# Reshaping a minibinder for VasD, substitution by substitution

The target is VasD, a type VI secretion system protein from Hyphomicrobiales, possibly represented here by a single domain: MSHPIKRTADRLRPISRRDVLRGGAAALAAGGTAALAGCGSLLPPPKQTIIGIRIISDDTINPSPAGVAAPVVVRIYALKSNVLFLQSDFQTMFSGDEAYLGSSLAFRREVLVPPNANIPFKAEVAPEAEYVAAMALFRASDQSQWRVIYDLEPSKVNDLQLNVSENLLYLQRVIVGSRPLL

The starting binder is a helical protein of 91 residues: DDDDEDDEERLYKLQLVEVKVYRLMFRNGLLDDDDDMDEESMYKKLKKILKDVIEEEDISKKEMKYVMKEIMHNMSKKQRKKFKKLVKKIL

The predicted pose of the binder on its target:
């Protein structure tokens, strides 16, 4: 039913290069590919995995030595394998995460997380991406829990909360819906 | 269990306790990869954390066992085995 969707045609109101494609090649990409697909029995695309993360921070995050909280960049990944991520160190991930993760990397996005934030994040990935992971670019990275990883249920909805406080990330499943864990 | 609203509120509280316990474990050095802390020191620190949180949050030992199970879910196999032993001794 829901192919990736929306990235082919759907909702991008301002300017999108995909919108330009709708004229000629988009008829081929959106309508024409469907016409070619109609020449025989084609398997439907695999059901995607839904990743829903509510990012919650308090007023203690990413502190200076004087204890002053500051915003932190959080990188969110979907991964086919957890091996390279679990073996990583901060510097390798900070300076060259995409090259290091290589073919294991299915999805990458940065989110700026200020103190006292409540940020919804959503992504859809192929079921081969069996892990969701995050790293935080904490100032005091050597004294931090700067990375977390979680085993996704493939082809299902995964509702998670990412807690950011002090120099700590904690990723937990959400059982009670999308209530903030403040 | 008979009342979904009460179960949801209680479970929500346990999810908050989960974050609190994890933060206290972090602050006490229990999550370090290069941990040279011996098992007795880990036991004493974890026991104090769990005892204090049980009292402060007014939860049962059974509920704290649930919380610790959730925390251990994403630990390595080696770490999970270690904490499982400690939790059995404490709770």
């Amino acid at each position: 039913m829901s192919h990736p969707i929306k990235r082919t045609a759907d909702r991008l109101r301002p300017i999108s290069r995909r919108d330009v494609l709708r004229g000629g090649a988009a008829a081929l990409a959106a309508g024409g590919t469907a016409a070619l697909a109609g020449c025989g029995s084609l398997l439907p695309p695999p059901k995607q995995t839904i990743i829903g993360i509510r990012i919650i921070s308090d007023d203690t995050i990413n502190p200076s030595p004087a204890g002053v909280a500051a915003p932190v960049v959080v990188r969110i990944y979907a991964l086919k394998s957890n091996v390279l991520f679990l073996q990583s160190d901060f510097q390798t991930m900070f300076s060259g995460d995409e090259a290091y993760l290589g073919s294991s990397l299915a999805f990458r996005r940065e989110v700026l997380v200020p103190p006292n934030a409540n940020i919804p994040f959503k992504a859809e990935v192929a079921p081969e991406a069996e892990y969701v992971a995050a790293m935080a670019l904490f100032r005091a990275s050597d004294q931090s829990q700067w990375r977390v990883i979680y085993d996704l249920e493939p082809s299902k909805v995964n509702d998670l909360q990412l807690n950011v406080s002090e120099n700590l990330l904690y990723l937990q499943r959400v059982i009670v819906g999308s209530r903030p864990l403040l | 269990d008979d009342d979904d609203e009460d179960d949801e509120e209680r479970l929500y509280k346990l999810q908050l306790v989960e974050v609190k316990v994890y933060r206290l474990m972090f602050r006490n050095g229990l999550l370090d990869d290069d941990d040279d802390m011996d098992e007795e020191s880990m036991y004493k620190k974890l026991k104090k954390i769990l005892k204090d949180v049980i009292e402060e949050e007014d939860i049962s030992k059974k509920e704290m066992k649930y919380v610790m199970k959730e925390i251990m879910h994403n630990m390595s196999k080696k770490q999970r085995k270690k904490f499982k032993k400690l939790v059995k001794k404490i709770l």

The binder's first helix lies against a target strand bearing Leu168, Tyr170 and Gln172. Nearby target loops offer polar and charged partners, including Asp58, Gln145, Glu166 and Arg179.

All structures and outcomes here are computed, not measured. Each design makes substitutions in the running best binder, initially the starting sequence, and only improvements carry forward.

## Design 1: p.Arg23His and p.Arg27Gly

Would swapping the running best for the p.Arg23His, p.Arg27Gly variant improve predicted binding?

Result: No, a setback. Binder Arg23 forms a salt bridge with target Asp58 and a hydrogen bond with Ser165, whereas histidine keeps only the contact with target Leu168. Binder Gly27 gives up the salt bridge to target Glu166. Losing positive charge beside these acidic residues probably outweighs the contacts gained elsewhere.

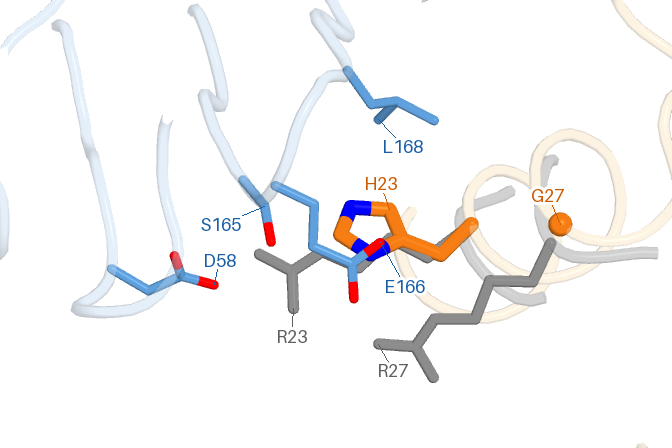
p.Arg23His and p.Arg27Gly, with old side chains gray, new ones orange, and target Asp58, Ser165, Glu166 and Leu168 blue. The close-ups each come from a single predicted structure, whose polar contacts are dashed; the discussion ignores those that don't recur across predictions.

## Design 2: p.Glu9Ile and p.Glu18Asp

Are p.Glu9Ile and p.Glu18Asp tolerated without loss of predicted affinity?

Result: No, predicted affinity is lost. Binder Ile9 cannot replace glutamate's salt bridge to target Arg179. The shorter binder Asp18 still hydrogen-bonds to target Tyr170 and Gln172 but no longer nestles against the latter. Either loss could matter.

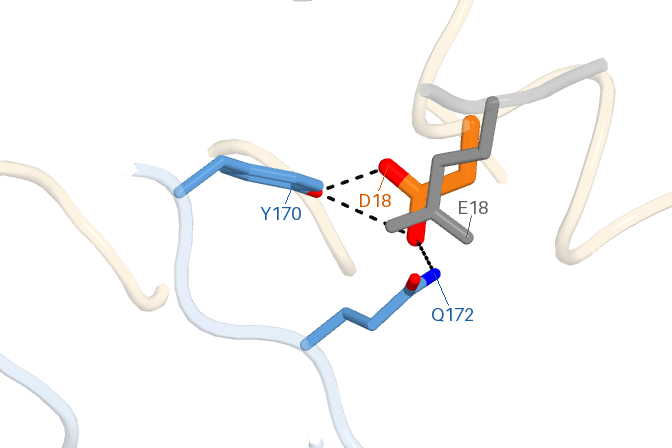
p.Glu18Asp beside target Tyr170 and Gln172.

## Design 3: p.Tyr22Ser and p.Arg23Phe

How do p.Tyr22Ser and p.Arg23Phe alter the interaction with the target?

Result: The predicted interaction is greatly diminished. The variant cannot be placed reliably, so its contacts are unknown. Serine is probably too small to cover target Leu168 and Tyr170 as binder Tyr22 does, and phenylalanine has no charge to offer target Asp58.

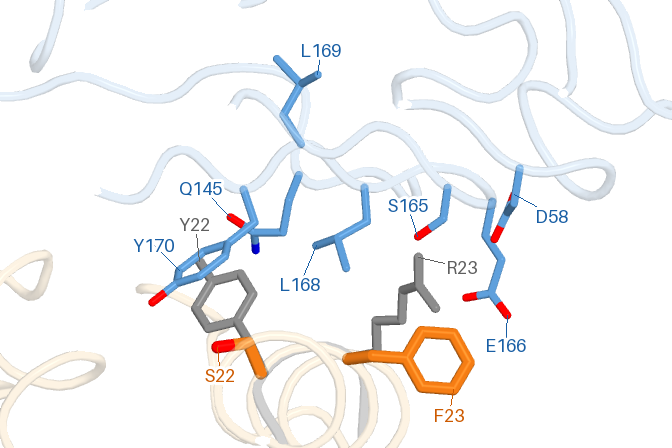
p.Tyr22Ser and p.Arg23Phe overlaid on the earlier pose, near target Asp58, Leu168 and Tyr170.

## Design 4: p.Glu18Asn and p.Tyr22Phe

Should p.Glu18Asn with p.Tyr22Phe be considered a gain-of-binding variant?

Result: No, it loses predicted binding heavily. Both original side chains meet target Tyr170, and the variant finds no convincing placement. Asparagine shortens and neutralizes binder position 18, while phenylalanine drops only a hydroxyl, but their effects cannot be separated.

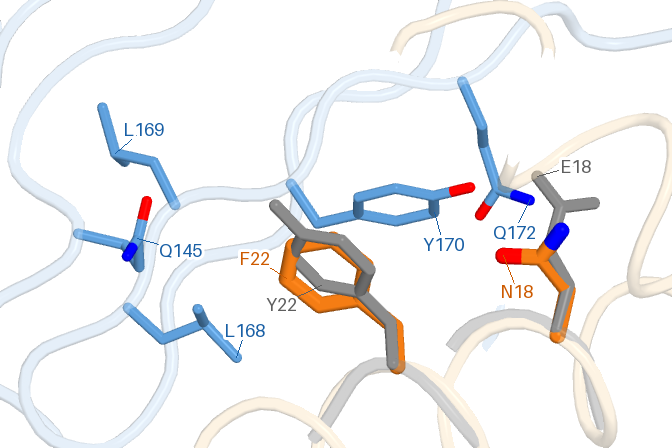
p.Glu18Asn and p.Tyr22Phe overlaid on the earlier pose, near target Leu168, Tyr170 and Gln172.

## Design 5: p.Tyr12Glu and p.Phe26Ser

Do p.Tyr12Glu and p.Phe26Ser leave binding better or worse than the running best?

Result: Worse, by prediction. Binder Tyr12 rests against target Arg179 and hydrogen-bonds to the Pro180 backbone, while glutamate merely grazes Arg179. Binder Phe26 spans target Ser144, Gln145, Asn167 and Leu168, while serine reaches only Gln145, albeit with a hydrogen bond. The binder shifts, plausibly for want of those broad aromatic surfaces.

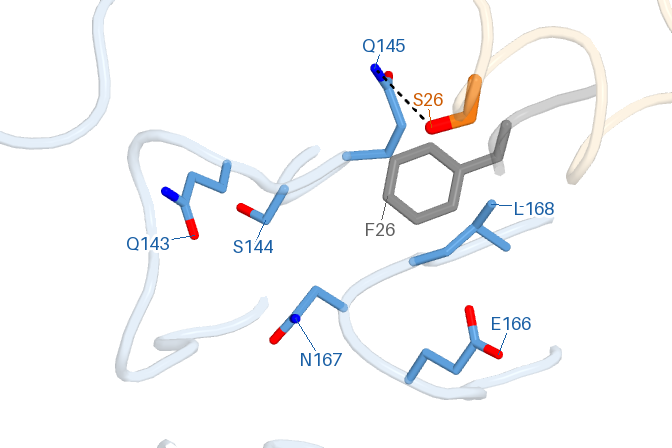
p.Phe26Ser among target Ser144, Gln145, Asn167 and Leu168.

## Design 6: p.Glu18Ser and p.Phe26Ile

Would adopting p.Glu18Ser and p.Phe26Ile improve our binder?

Result: No, a large predicted setback. No dependable complex emerges. Serine may fall short of binder Glu18's hydrogen-bond partners, target Tyr170 and Gln172, and branched isoleucine may fit the target loops less well than a flat ring.

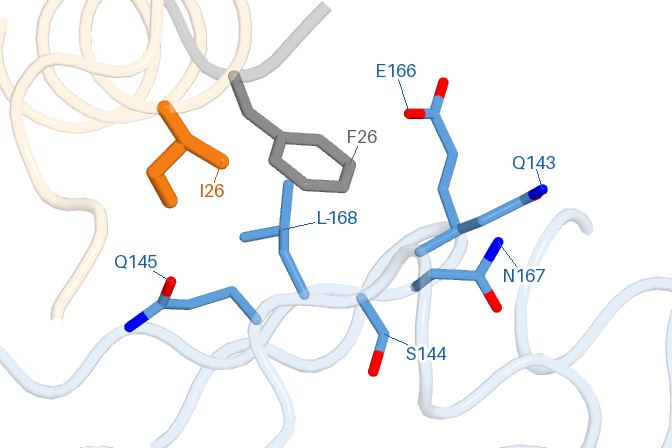
p.Phe26Ile beside target Ser144, Gln145, Asn167 and Leu168.

## Design 7: p.Tyr12Asp and p.Arg23Thr

Can the binder take p.Tyr12Asp and p.Arg23Thr without losing predicted affinity?

Result: No, predicted affinity falls sharply. The binding geometry becomes uncertain. Removing both the ring against target Arg179 and the charge paired with target Asp58 probably loosens the first helix at separate points.

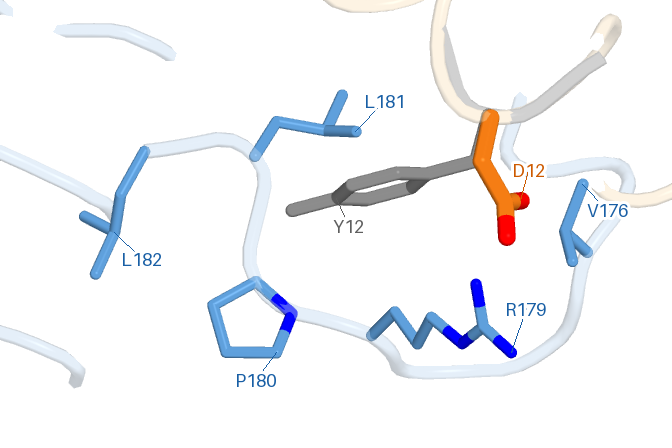
p.Tyr12Asp overlaid on the earlier pose, near target Val176, Arg179 and Pro180.

## Design 8: p.Glu5Asp and p.Glu57Asp

What do p.Glu5Asp and p.Glu57Asp do to the interaction?

Result: They leave its predicted strength essentially unaltered. These binder positions, in the first and second helices, make no lasting target contact before or after. Both stay negatively charged, which fits a neutral outcome even though the binder's placement shifts.

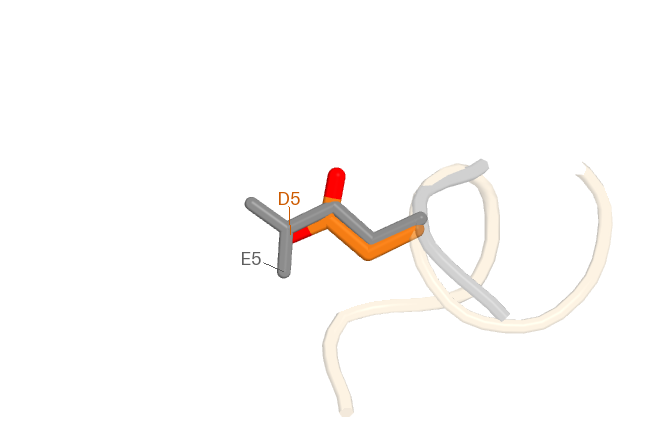
p.Glu5Asp, with the old binder overlaid on the new pose and no target residue close enough to draw.

## Design 9: p.Tyr22Trp and p.Arg23Tyr

Does p.Tyr22Trp with p.Arg23Tyr count as a gain-of-binding variant?

Result: No, it is predicted to lose binding. Binder Trp22 retains target Leu168 and Tyr170 and adds a hydrogen bond to the Leu169 backbone. Binder Tyr23 trades target Asp58 and Ser165 for Glu166. The binder moves, and its Arg27 loses the salt bridge to Glu166. The new contacts apparently cannot repay the lost charge pairing.

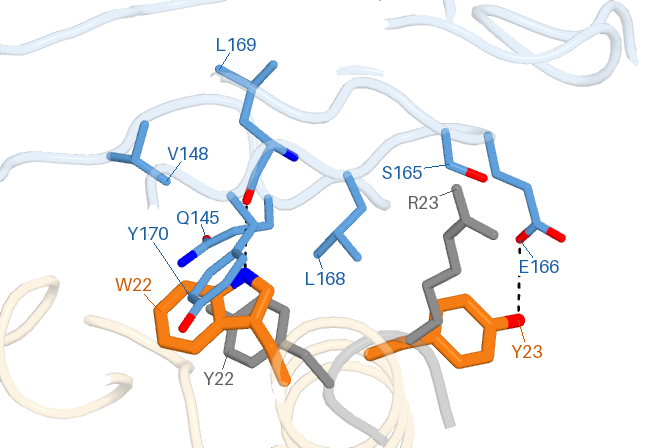
p.Tyr22Trp and p.Arg23Tyr with target Glu166, Leu168, Leu169 and Tyr170.

## Design 10: p.Glu18Thr and p.Val19Trp

With p.Glu18Thr and p.Val19Trp, is binding better or worse than the running best?

Result: Worse, as modelled. Binder Trp19 keeps valine's contacts with target Asn163 and Tyr170 and extends to Ser165, Leu168 and Leu181. However, binder Thr18 lacks the hydrogen bonds to target Tyr170 and Gln172, and binder Arg23 loses its bond to target Ser165. Extra bulk seems a poor exchange for these polar links.

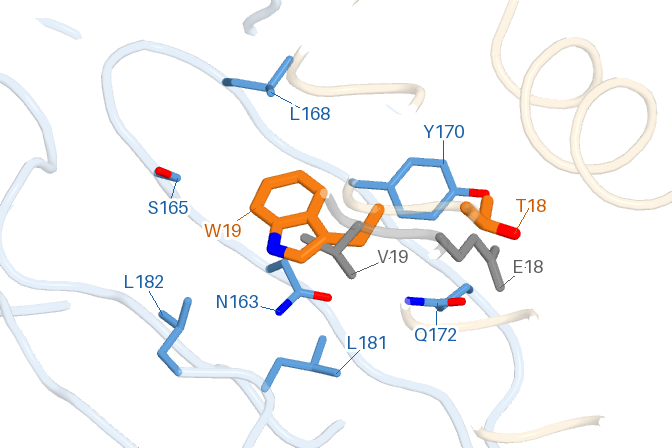
p.Glu18Thr and p.Val19Trp with target Asn163, Ser165, Tyr170 and Gln172.

## Design 11: p.Glu18Val and p.Leu31Asn

Would the p.Glu18Val, p.Leu31Asn variant improve on the running best?

Result: No, a severe predicted setback. There is no trustworthy arrangement to inspect. Valine cannot make binder Glu18's side-chain hydrogen bonds, and asparagine may unsettle the binder loop where Leu31 holds target Gln145 through packing and a backbone hydrogen bond.

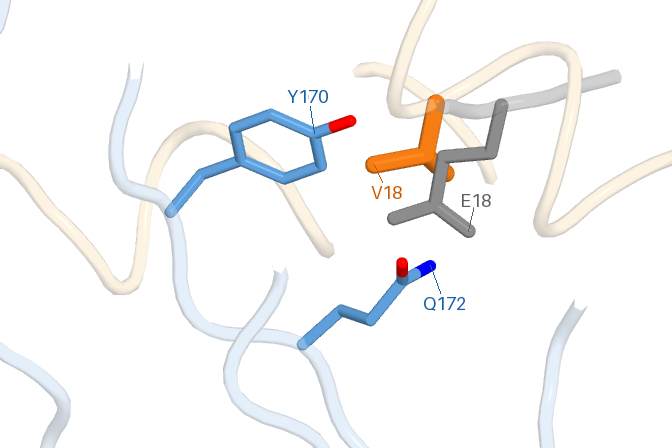
p.Glu18Val beside target Tyr170 and Gln172.

## Design 12: p.Glu18Tyr and p.Phe26Ile

Are p.Glu18Tyr and p.Phe26Ile tolerated with predicted affinity intact?

Result: No, much of the predicted affinity is lost. The binder's position is unresolved. Tyrosine may be too bulky to copy glutamate's bonds to target Tyr170 and Gln172. Design 6 also contains p.Phe26Ile, but both designs replace binder Glu18, so neither isolates the cause.

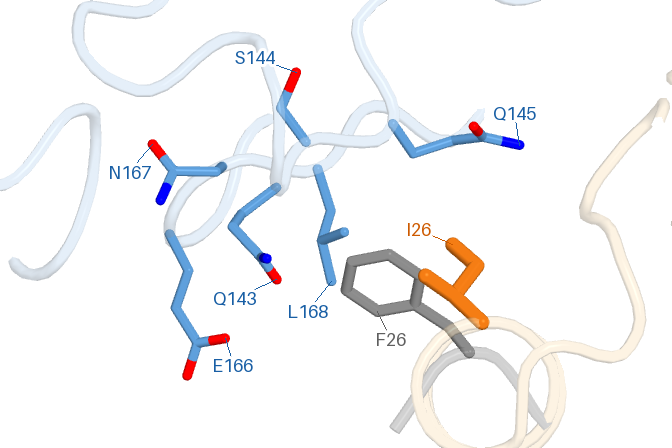
p.Phe26Ile near target Gln145, Glu166, Asn167 and Leu168.

## Design 13: p.Met72Lys and p.Phe83Gln

How do p.Met72Lys and p.Phe83Gln change the interaction?

Result: Its computed strength stays about the same. These positions in the binder's third and fourth helices have no stable target partner in either design. The binder resettles, bringing its Ile71 and Asn74 against target Tyr170 and parting its Val19 from target Asn163, with no evident net benefit.

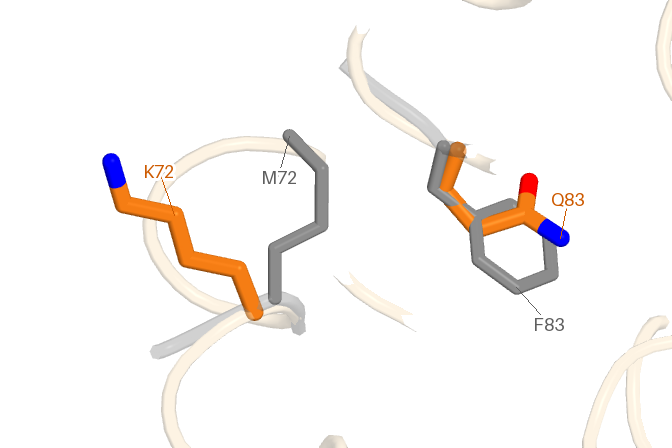
p.Met72Lys and p.Phe83Gln, with the old binder overlaid on the new pose and no target residue within drawing range.

## Design 14: p.Tyr22Ile and p.Lys77Asn

Should p.Tyr22Ile with p.Lys77Asn be called a gain-of-binding variant?

Result: Yes, it gains predicted binding and becomes the running best. Binder Ile22 keeps tyrosine's contact with target Tyr170 but not Leu168, and position 77, in the binder's fourth helix, has no persistent contact either way. Binder Val19 and Arg23 also lose packing against target Tyr170 and Leu168, respectively. The contacts do not explain this gain.

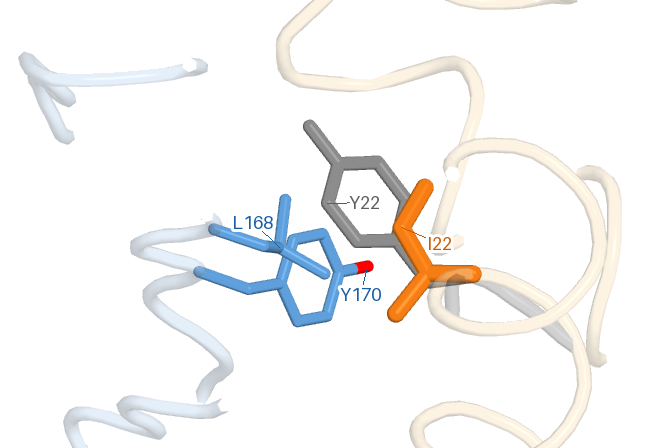
p.Tyr22Ile near target Leu168 and Tyr170, with the old binder overlaid on the new pose.

## Design 15: p.Ile71Val and p.Ser76Leu

Does the p.Ile71Val, p.Ser76Leu variant hold the target better or worse than the running best does?

Result: Better, by prediction, and both substitutions carry forward. Binder position 71 only brushes target Tyr170 with either side chain. In a binder loop, Leu76 now leans on target Arg147, where serine had no regular partner. Binder Ile22 also reaches target Leu168, and binder Asn74 hydrogen-bonds to target Tyr170. The wider interface may account for the gain.

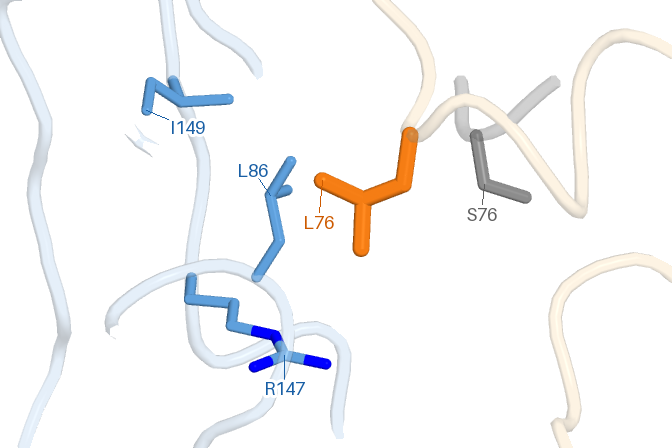
p.Ser76Leu near target Leu86, Arg147 and Ile149, with the old binder overlaid on the new pose.

## Design 16: p.Ile22Val and p.Phe26Gln

Would swapping the running best for the p.Ile22Val, p.Phe26Gln variant improve predicted binding?

Result: No, a setback. Binder Val22 still meets target Leu168 and Tyr170. Binder Gln26 exchanges the ring's packing against target Gln145, Glu166, Asn167 and Leu168 for a hydrogen bond to the Gln143 backbone. That trade is a plausible cost, though valine may contribute.

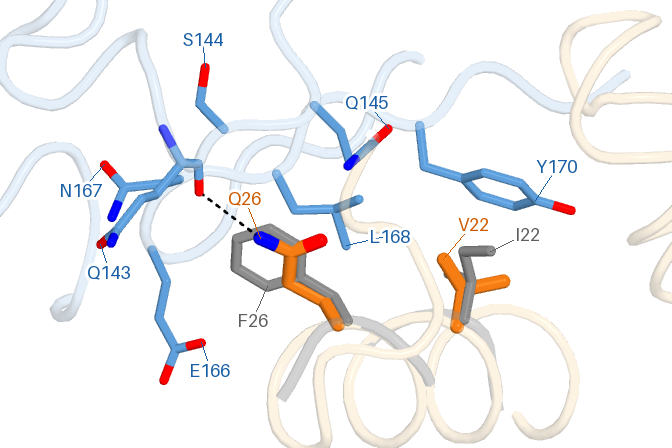
p.Ile22Val and p.Phe26Gln with target Gln143, Gln145, Leu168 and Tyr170.

## The final design

Design 15 is the overall best, carrying p.Tyr22Ile, p.Ile71Val, p.Ser76Leu and p.Lys77Asn. Its interface is confidently modelled, and its predicted binding is far better than the starting binder's.

Its sequence is: DDDDEDDEERLYKLQLVEVKVIRLMFRNGLLDDDDDMDEESMYKKLKKILKDVIEEEDISKKEMKYVMKEVMHNMLNKQRKKFKKLVKKIL

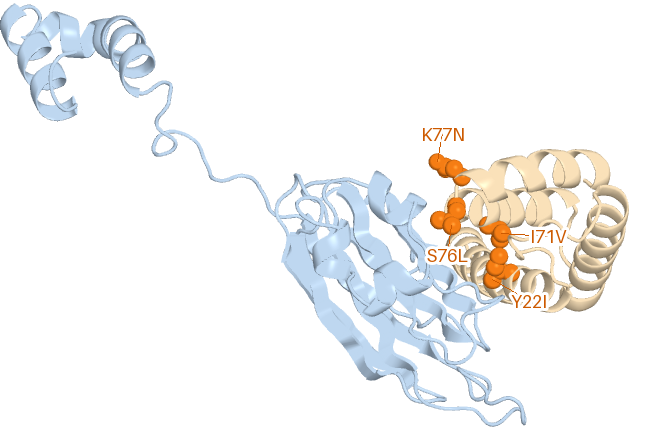
The whole final complex, with the target pale blue, the binder pale orange and side chains that differ from the start as orange spheres.

## What VasD wants from a binder

Because substitutions come in pairs, preferences at single positions are inferences. The predictions favor a first helix that combines precise polar contacts with snug packing. Binder Glu18 hydrogen-bonds to target Tyr170 and Gln172, Arg23 pairs with target Asp58, and Phe26 lies against the target loops around Gln145 and Asn167. Every design replacing any of these fares worse. Thinner evidence supports binder Glu9 and an aromatic Tyr12 beside target Arg179, and binder Arg27 opposite target Glu166.

At binder position 22, the favored design places a medium-sized hydrophobic isoleucine over target Leu168 and Tyr170, so a ring is not required there. It also extends the interface, with binder Leu76 against target Arg147 and binder Asn74 bonded to target Tyr170.

The predictions argue against breaking the salt bridges, shrinking the binder's aromatic side chains at positions 12 and 26, or adding bulk at the expense of existing polar contacts.